# Mutating a nanobody against a Micrococcaceae response regulator

The target is a response regulator transcription factor from Micrococcaceae, possibly just one domain of it.

Target sequence: MPEDASRSEAYSLTAREHEILQLLGRGLTGVATGHLLGIGPRTVAKHLEHTYAKLGCTNRIDPLRRLRAE

Starting nanobody, numbered sequentially along the chain: QVQLVESGGGLVQAGGSLRLSCAASGFTSDNRFTWWYRQAPGKEREWVAAIAYESGNTWYADSVKGRFTISRDNAKNTVYLQMNSLKPEDTAVYYCNVILLLSGRRVLSYWGQGTQVTVSA

Here is the predicted structure of the unmutated complex.
């Protein structure tokens, strides 16, 4: 438990980012996700790009990031 | 205990292929994704590809689309990245990243140690 907790990073996503990941994880396409959420597929892709960038930041540079994201 | 271990990196000539593996253990939630990132010296970490654990849906960055394929073998708890038609620009440390979706718009992100891929001209 302690070593696993020290190796994870916690983030809060925007509501839209989280909804998009949930729907894609269930099997919806980007187009279907957009239709369900009332946005275009290009907008879905933009939210995903932002999510990938946000979650791609490494904890090696900012060891306090996990605390702030929590 | 969660562990992520990448393997399969190495030195290859341009036009060659490599297959990376990400062995994941200790995860109990199906509401998760495996993403691959890469980082070349002096550059920001770049997202490469993703696969959803539950559905098997896949996504790719434009820079690798048509050349890389992400897949999985759930019996072995392993995700693969097949990299074909490699270019010197693909040289980087490749990281396996697991994202768990939690309630309340929260996620947990786990990283492996990385595996070096070097593509010579």
């Amino acid at each position: 438990m302690p070593e696993d907790a020290s190796r994870s990073e916690a983030y809060s996503l925007t509501a839209r980012e989280h909804e998009i990941l949930q729907l894609l994880g269930r099997g919806l396409t980007g187009v279907a996700t957009g239709h369900l959420l009332g946005i275009g597929p290009r907008t879905v892709a933009k939210h995903l790009e932002h999510t990938y960038a946000k979650l791609g930041c490494t904890n090696r540079i900012d060891p306090l990031r996990r605390l702030r994201a929590e | 205990q969660v562990q992520l271990v990448e393997s399969g990196g190495g030195l290859v000539q341009a036009g060659g292929s490599l297959r990376l593996s990400c062995a994941a253990s200790g995860f109990t939630s199906d509401n998760r994704f495996t993403w691959w990132y890469r980082q070349a010296p002096g550059k920001e970490r770049e997202w490469v590809a993703a696969i959803a654990y539950e559905s098997g849906n896949t996504w790719y960055a434009d820079s690798v689309k048509g050349r890389f394929t992400i897949s999985r073998d759930n019996a072995k708890n392993t995700v693969y990245l097949q990299m074909n038609s490699l270019k010197p620009e693909d040289t980087a440390v490749y990281y396996c990243n697991v994202i768990l979706l939690l309630s309340g718009r929260r996620v947990l992100s786990y990283w492996g140690q990385g595996t070096q891929v070097t593509v010579s001209a």

All structures and binding outcomes here are computed predictions, with no experiment behind them.

## 1. L101→K and R105→N

What L101→K and R105→N do, basically, is cut predicted binding sharply. In the parent sequence, CDR3 residue L101 rests on target L21 and Q22, while R105 lies along target A15 and H18 and pairs its backbone with L13. The mutant cannot be placed reliably. A charge beside the target's leucine could be costly, as could shortening the arginine, but the two cannot be separated.

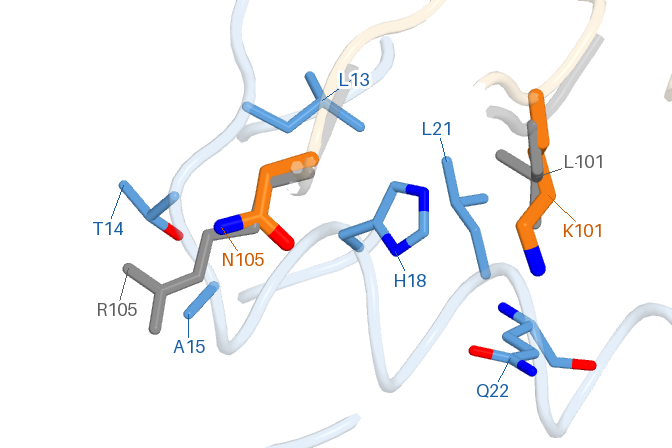
R105→N and L101→K near target L13, A15, H18, L21 and Q22, with old side chains gray, new ones orange and target residues blue. These views use one predicted model apiece and draw its polar contacts as dashes; a bond that most other predictions lack is treated as absent in the text.

## 2. W35→Y and E54→D

Once W35→Y and E54→D are made, the binder is expected to grip far more loosely than the parent sequence, and its position becomes uncertain. W35 in CDR1 covers a hydrophobic patch of target L21, Y52 and L55, whereas E54 only grazes target G25. That makes the smaller, more polar ring at 35 my first suspect, though the pair cannot prove it.

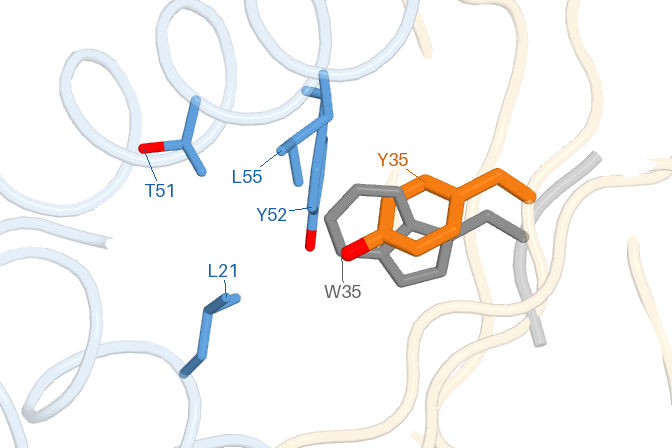
W35→Y with target L21, T51, Y52 and L55.

## 3. S55→Y and Y110→P

The mutant with S55→Y and Y110→P is predicted to bind much worse, and it has no dependable modelled orientation. S55 in CDR2 normally hydrogen-bonds to the backbone of target G25, and Y110 in CDR3 leans on target S8. Tyrosine may be too bulky to replace the serine, while proline removes an aromatic surface and constrains the backbone.

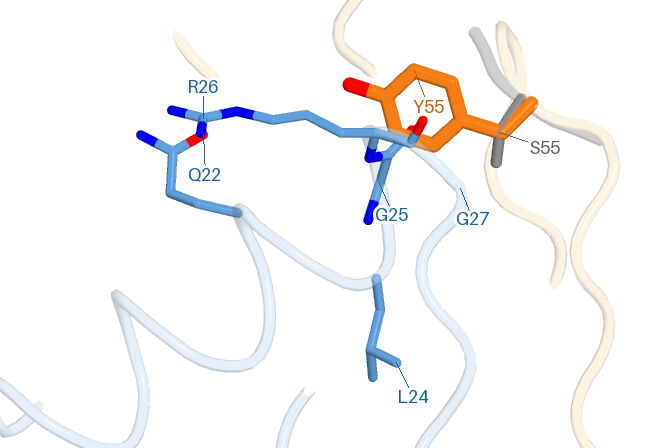
S55→Y laid onto the parent's pose, near target G25, R26 and G27.

## 4. L101→M and Y110→W

According to the structural model, L101→M and Y110→W together increase binding. M101 keeps the leucine's contacts with target L21 and Q22 and also reaches H18. W110 spreads over target S6, R7 and S8, where tyrosine met only S8, and binder S55 now touches target R26. A flexible hydrophobic chain and a broader ring plausibly cover more surface, though neither earns the credit alone. Both are carried forward in the new parent sequence.

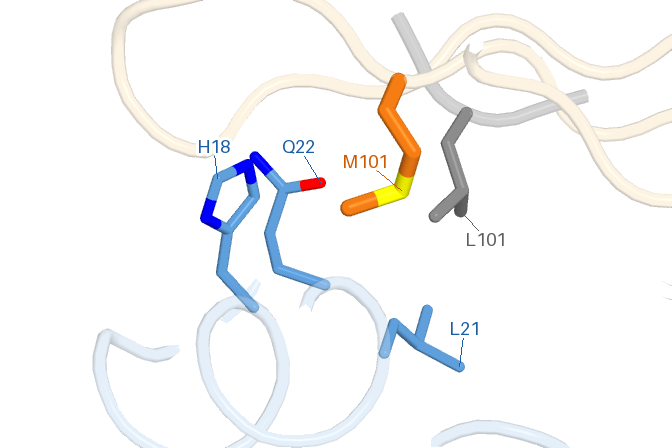
L101→M with target H18, L21 and Q22.

## 5. W35→F and L102→T

For W35→F with L102→T, the prediction is a large loss of affinity. F35 still meets target Y52 but lets go of L21 and L55, while T102 preserves the backbone hydrogen bond to target H18. Binder A50 and W59 pick up target Y52 and L48, respectively, but S55 and N57 lose contacts along the target's R26–L28 loop. The binder seems to settle differently, perhaps around the smaller ring.

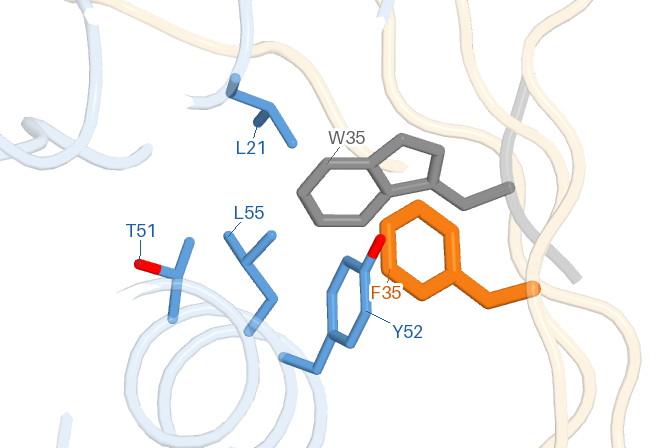
W35→F with target L21, T51, Y52 and L55.

## 6. S55→T and L108→Y

What S55→T and L108→Y do is weaken predicted binding severely, leaving no trustworthy picture of the complex. Threonine retains the hydroxyl that S55 offers to target G25, but adds a methyl close to the target backbone. Tyrosine is larger than L108, which sits over target A10 in CDR3. Crowding at either place is conceivable.

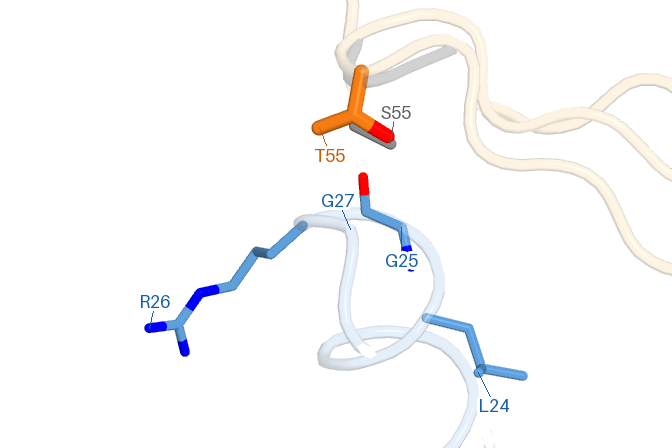
S55→T laid onto the parent's pose, near target L24, G25, R26 and G27.

## 7. L108→P

Once L108→P is made, the binder is expected to hold the target far more loosely, and the model cannot settle on a placement. Besides touching target A10, L108 lies between binder V107 and S109, whose backbones pair with target Y11 and E9 as in a β-sheet. Proline lacks an amide hydrogen and suits such strands poorly, so I infer that it disrupts the pairing.

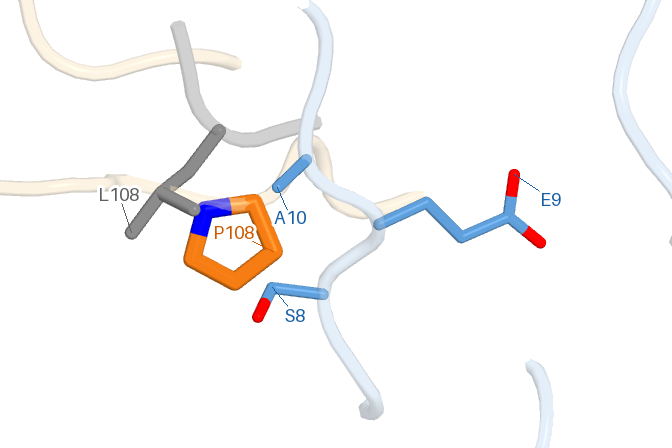
L108→P laid onto the parent's pose, near target S8, E9 and A10.

## 8. N57→Y

The N57→Y mutant is predicted to bind the target better. In CDR2, asparagine hydrogen-bonds to the backbone of target L24 and L28 and touches G27. Tyrosine gives up those bonds and lies across target L24, G27, L28 and T29. Elsewhere, binder M101 gains target L13, and L102 loses its hydrogen bond to target H18. Broader packing apparently outweighs the lost polar contacts, and Y57 joins the parent sequence.

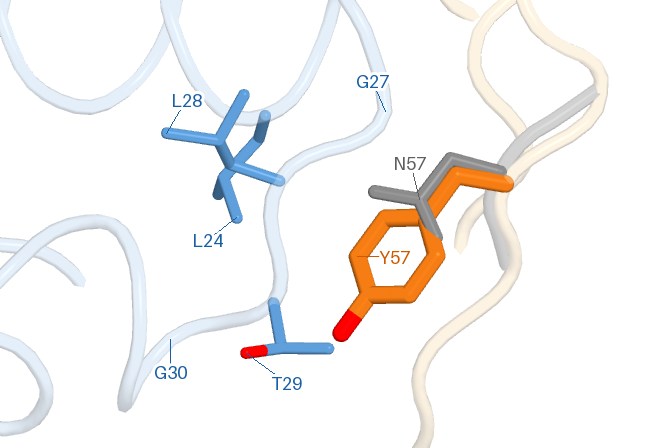
N57→Y with target L24, G27, L28 and T29.

## 9. S55→D and V107→A

In the model, S55→D with V107→A greatly decreases binding, and the docking becomes unreliable. S55 in this parent bonds to the backbone of target G25 and G27, and aspartate cannot donate a hydrogen bond as serine does. V107 nestles among target Y11, L13 and L55, a space alanine would underfill. Either could account for the drop.

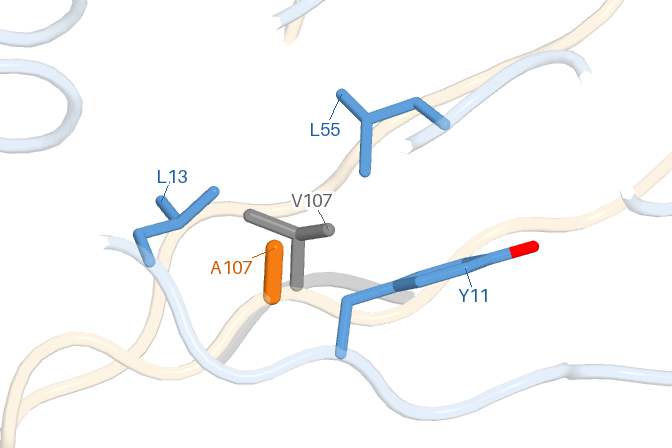
V107→A with target Y11, L13 and L55.

## 10. S55→D and Y57→S

Combining S55→D with Y57→S gives a steep fall in predicted affinity, with no well-defined complex. Both residues face the target stretch from L24 to T29. The mutant loses the hydroxyl at 55 and the ring at 57 together, so CDR2 may have little left to hold that stretch with.

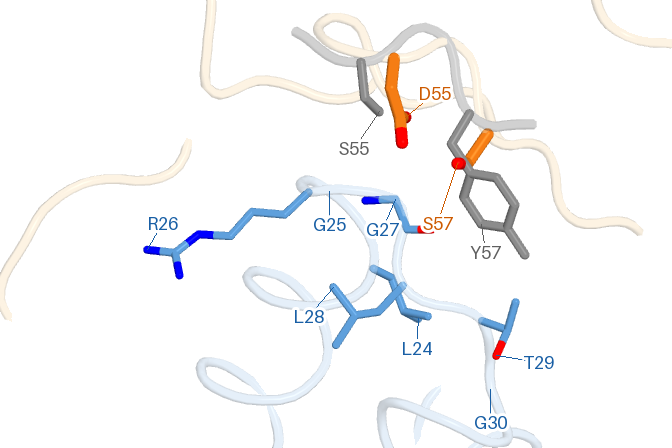
Y57→S and S55→D along target L24 to G30.

## 11. W35→F

What W35→F does on its own is reduce predicted binding. Phenylalanine keeps target Y52 and L55 but falls short of L21. Binder Y37 also loses its hydrogen bond to target G56, M101 leaves target L13, and V107 leaves target L55. The full indole seems necessary to span the patch and seat its neighbours. The loss is milder than in mutant 5, although the parent sequences differ too.

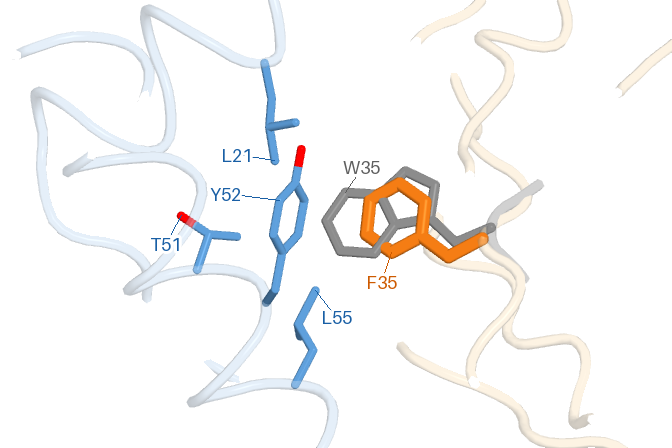
W35→F with target L21, T51, Y52 and L55.

## 12. W35→V

With W35→V in place, the modelled grip is far looser than the parent's. Valine touches only target Y52, abandoning L21 and L55. Binder W47, A50 and S55 find new contacts, but A52 comes off target G25, and Y57 off target G27 and L28. Valine fares worse than phenylalanine, which suggests that this position needs size as well as hydrophobicity.

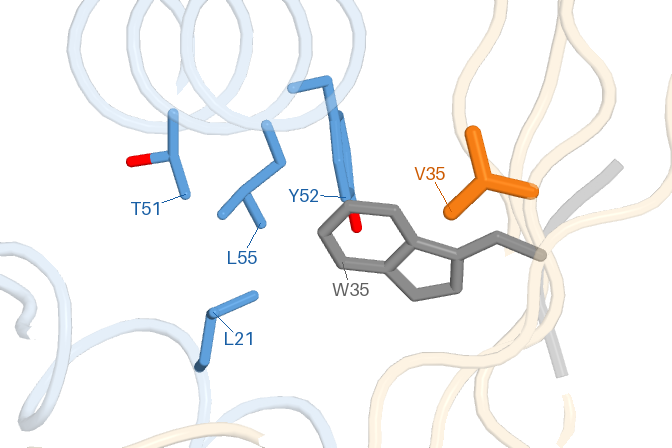
W35→V with target L21, T51, Y52 and L55.

## 13. R105→I and V107→Y

The mutant carrying R105→I and V107→Y is expected to bind much worse, and how it would sit is unclear. Both positions belong to the CDR3 stretch that pairs with the target backbone. Isoleucine lacks arginine's reach along target A15 and H18, and tyrosine may overfill the valine's niche among target Y11, L13 and L55.

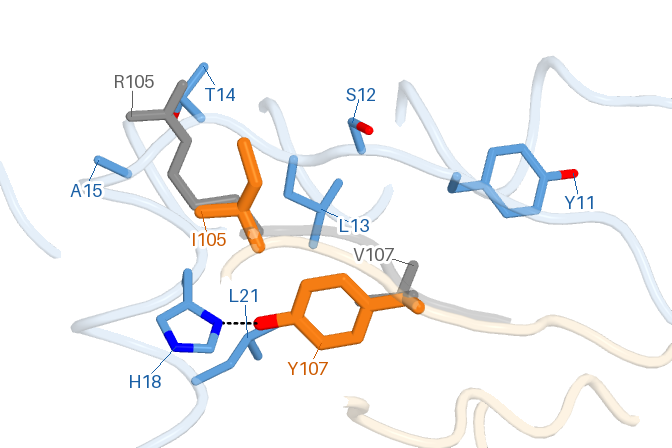
V107→Y and R105→I near target Y11, L13, A15 and H18.

## 14. A52→T

According to the model, A52→T decreases binding. Residue 52 of CDR2 touches target G25 either way, but binder S55 loses its hydrogen bond to G25 and its contact with R26. W35 shifts from target L21 to T51, and Y57 gains a hydrogen bond to the backbone of target G30. My reading is that alanine allows a close approach to the glycine, and the branched threonine nudges the binder aside.

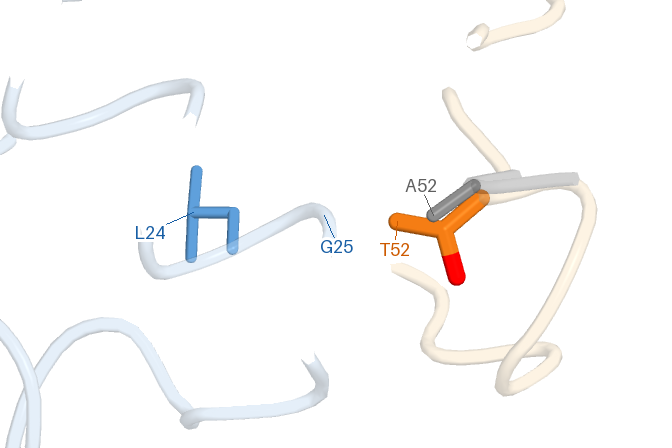
A52→T with target L24 and G25.

## 15. S55→F and I99→E

For S55→F with I99→E, predicted affinity drops heavily, and no convincing arrangement emerges. Phenylalanine cannot make the serine's hydrogen bonds to target G25 and G27. Glutamate puts a charge where I99 of CDR3 rests on hydrophobic target L55. Both look unfavorable, and their shares are unknown.

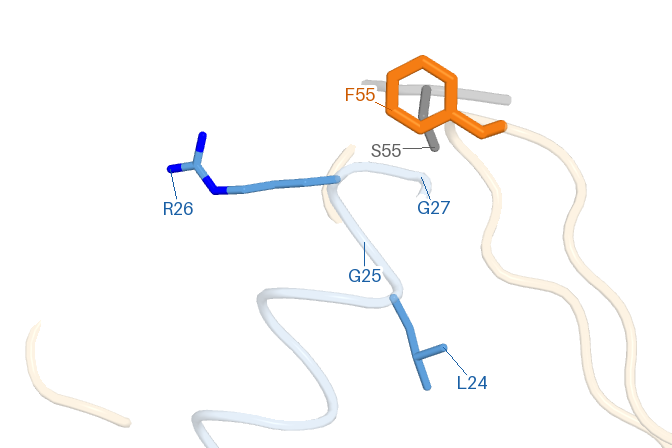
S55→F with target L24, G25, R26 and G27.

## 16. Y57→L

What Y57→L does, basically, is leave predicted binding about where it was. Leucine still covers target L24, G27 and T29, though not L28. Binder M101 loses target L13 and W110 loses target S6, at no evident cost. Nonpolar bulk therefore seems to matter more at 57 than aromaticity. The parent sequence keeps its tyrosine.

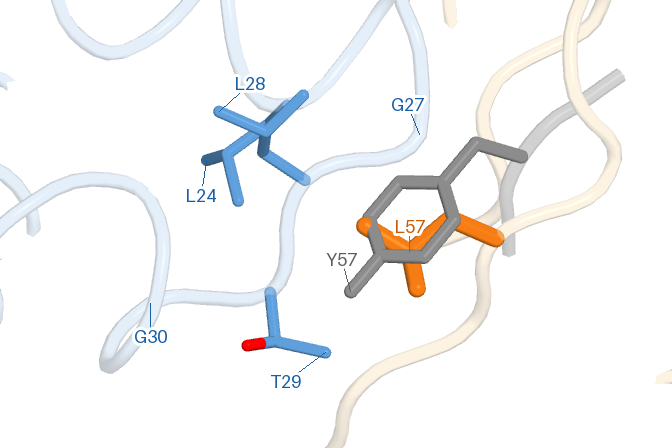
Y57→L with target L24, G27, L28 and T29.

## 17. V107→A and S109→N

Once V107→A and S109→N are made, the binder is predicted to grip much more loosely. Their backbone bonds to target Y11 and E9 survive, and N109 still leans on Y11. A107, however, keeps side-chain contact with target L13 while losing Y11 and L55. Binder W35, Y37 and Y57 also shed contacts, with W35 moving from target L21 to T51. Strand pairing alone appears insufficient, though the asparagine may share the blame.

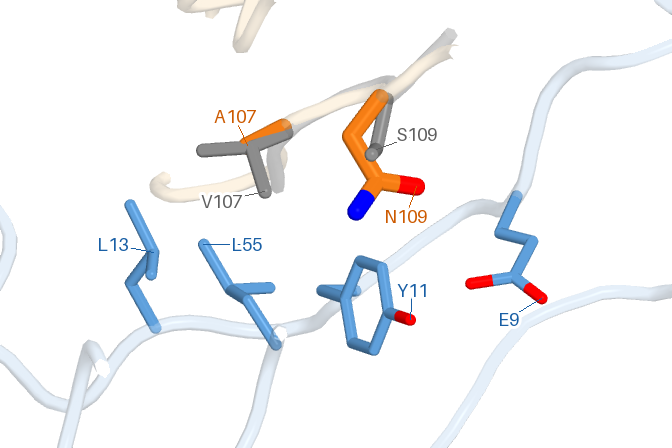
V107→A and S109→N with target E9, Y11, L13 and L55.

## What this target wants

The best design overall is mutant 8, carrying N57→Y, L101→M and Y110→W. It is predicted to bind better than the starting nanobody, with moderate confidence in the interface.

Final sequence: QVQLVESGGGLVQAGGSLRLSCAASGFTSDNRFTWWYRQAPGKEREWVAAIAYESGYTWYADSVKGRFTISRDNAKNTVYLQMNSLKPEDTAVYYCNVILMLSGRRVLSWWGQGTQVTVSA

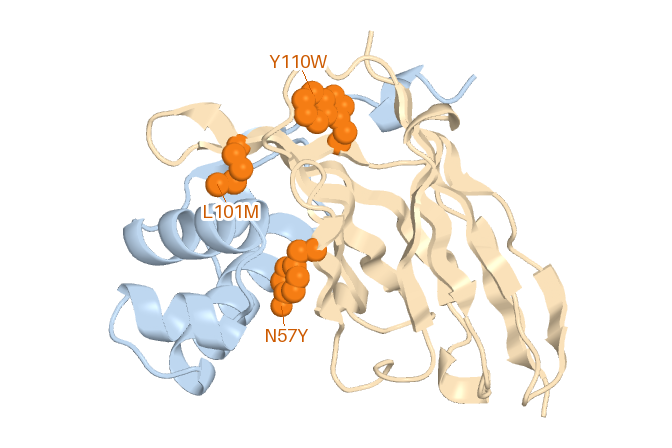
The final complex, with the target pale blue, the binder pale orange and the side chains that differ from the start as orange spheres.

The predictions favor a large hydrophobic core, with binder W35 spanning target L21, Y52 and L55. Binder F33, Y37, W47, W59 and I99 surround it, although their individual roles are not isolated here.

In CDR3, they favor an extended strand in which R105, V107 and S109 pair with the backbones of target L13, Y11 and E9, and valine fills the niche at 107. Methionine at 101 and tryptophan at 110, tested as a pair, extend the covered surface.

In CDR2, they favor a small alanine at 52 against target G25, and tyrosine or leucine at 57 over target L24, G27 and T29. Serine is the safest choice at 55 for bonding to the target backbone, though every replacement comes with a second mutation.

The clearest things to avoid are a smaller residue at 35, threonine at 52 and proline at 108. On the weaker evidence of paired mutations, the predictions also argue against charges at 99 or 101 and against resizing V107.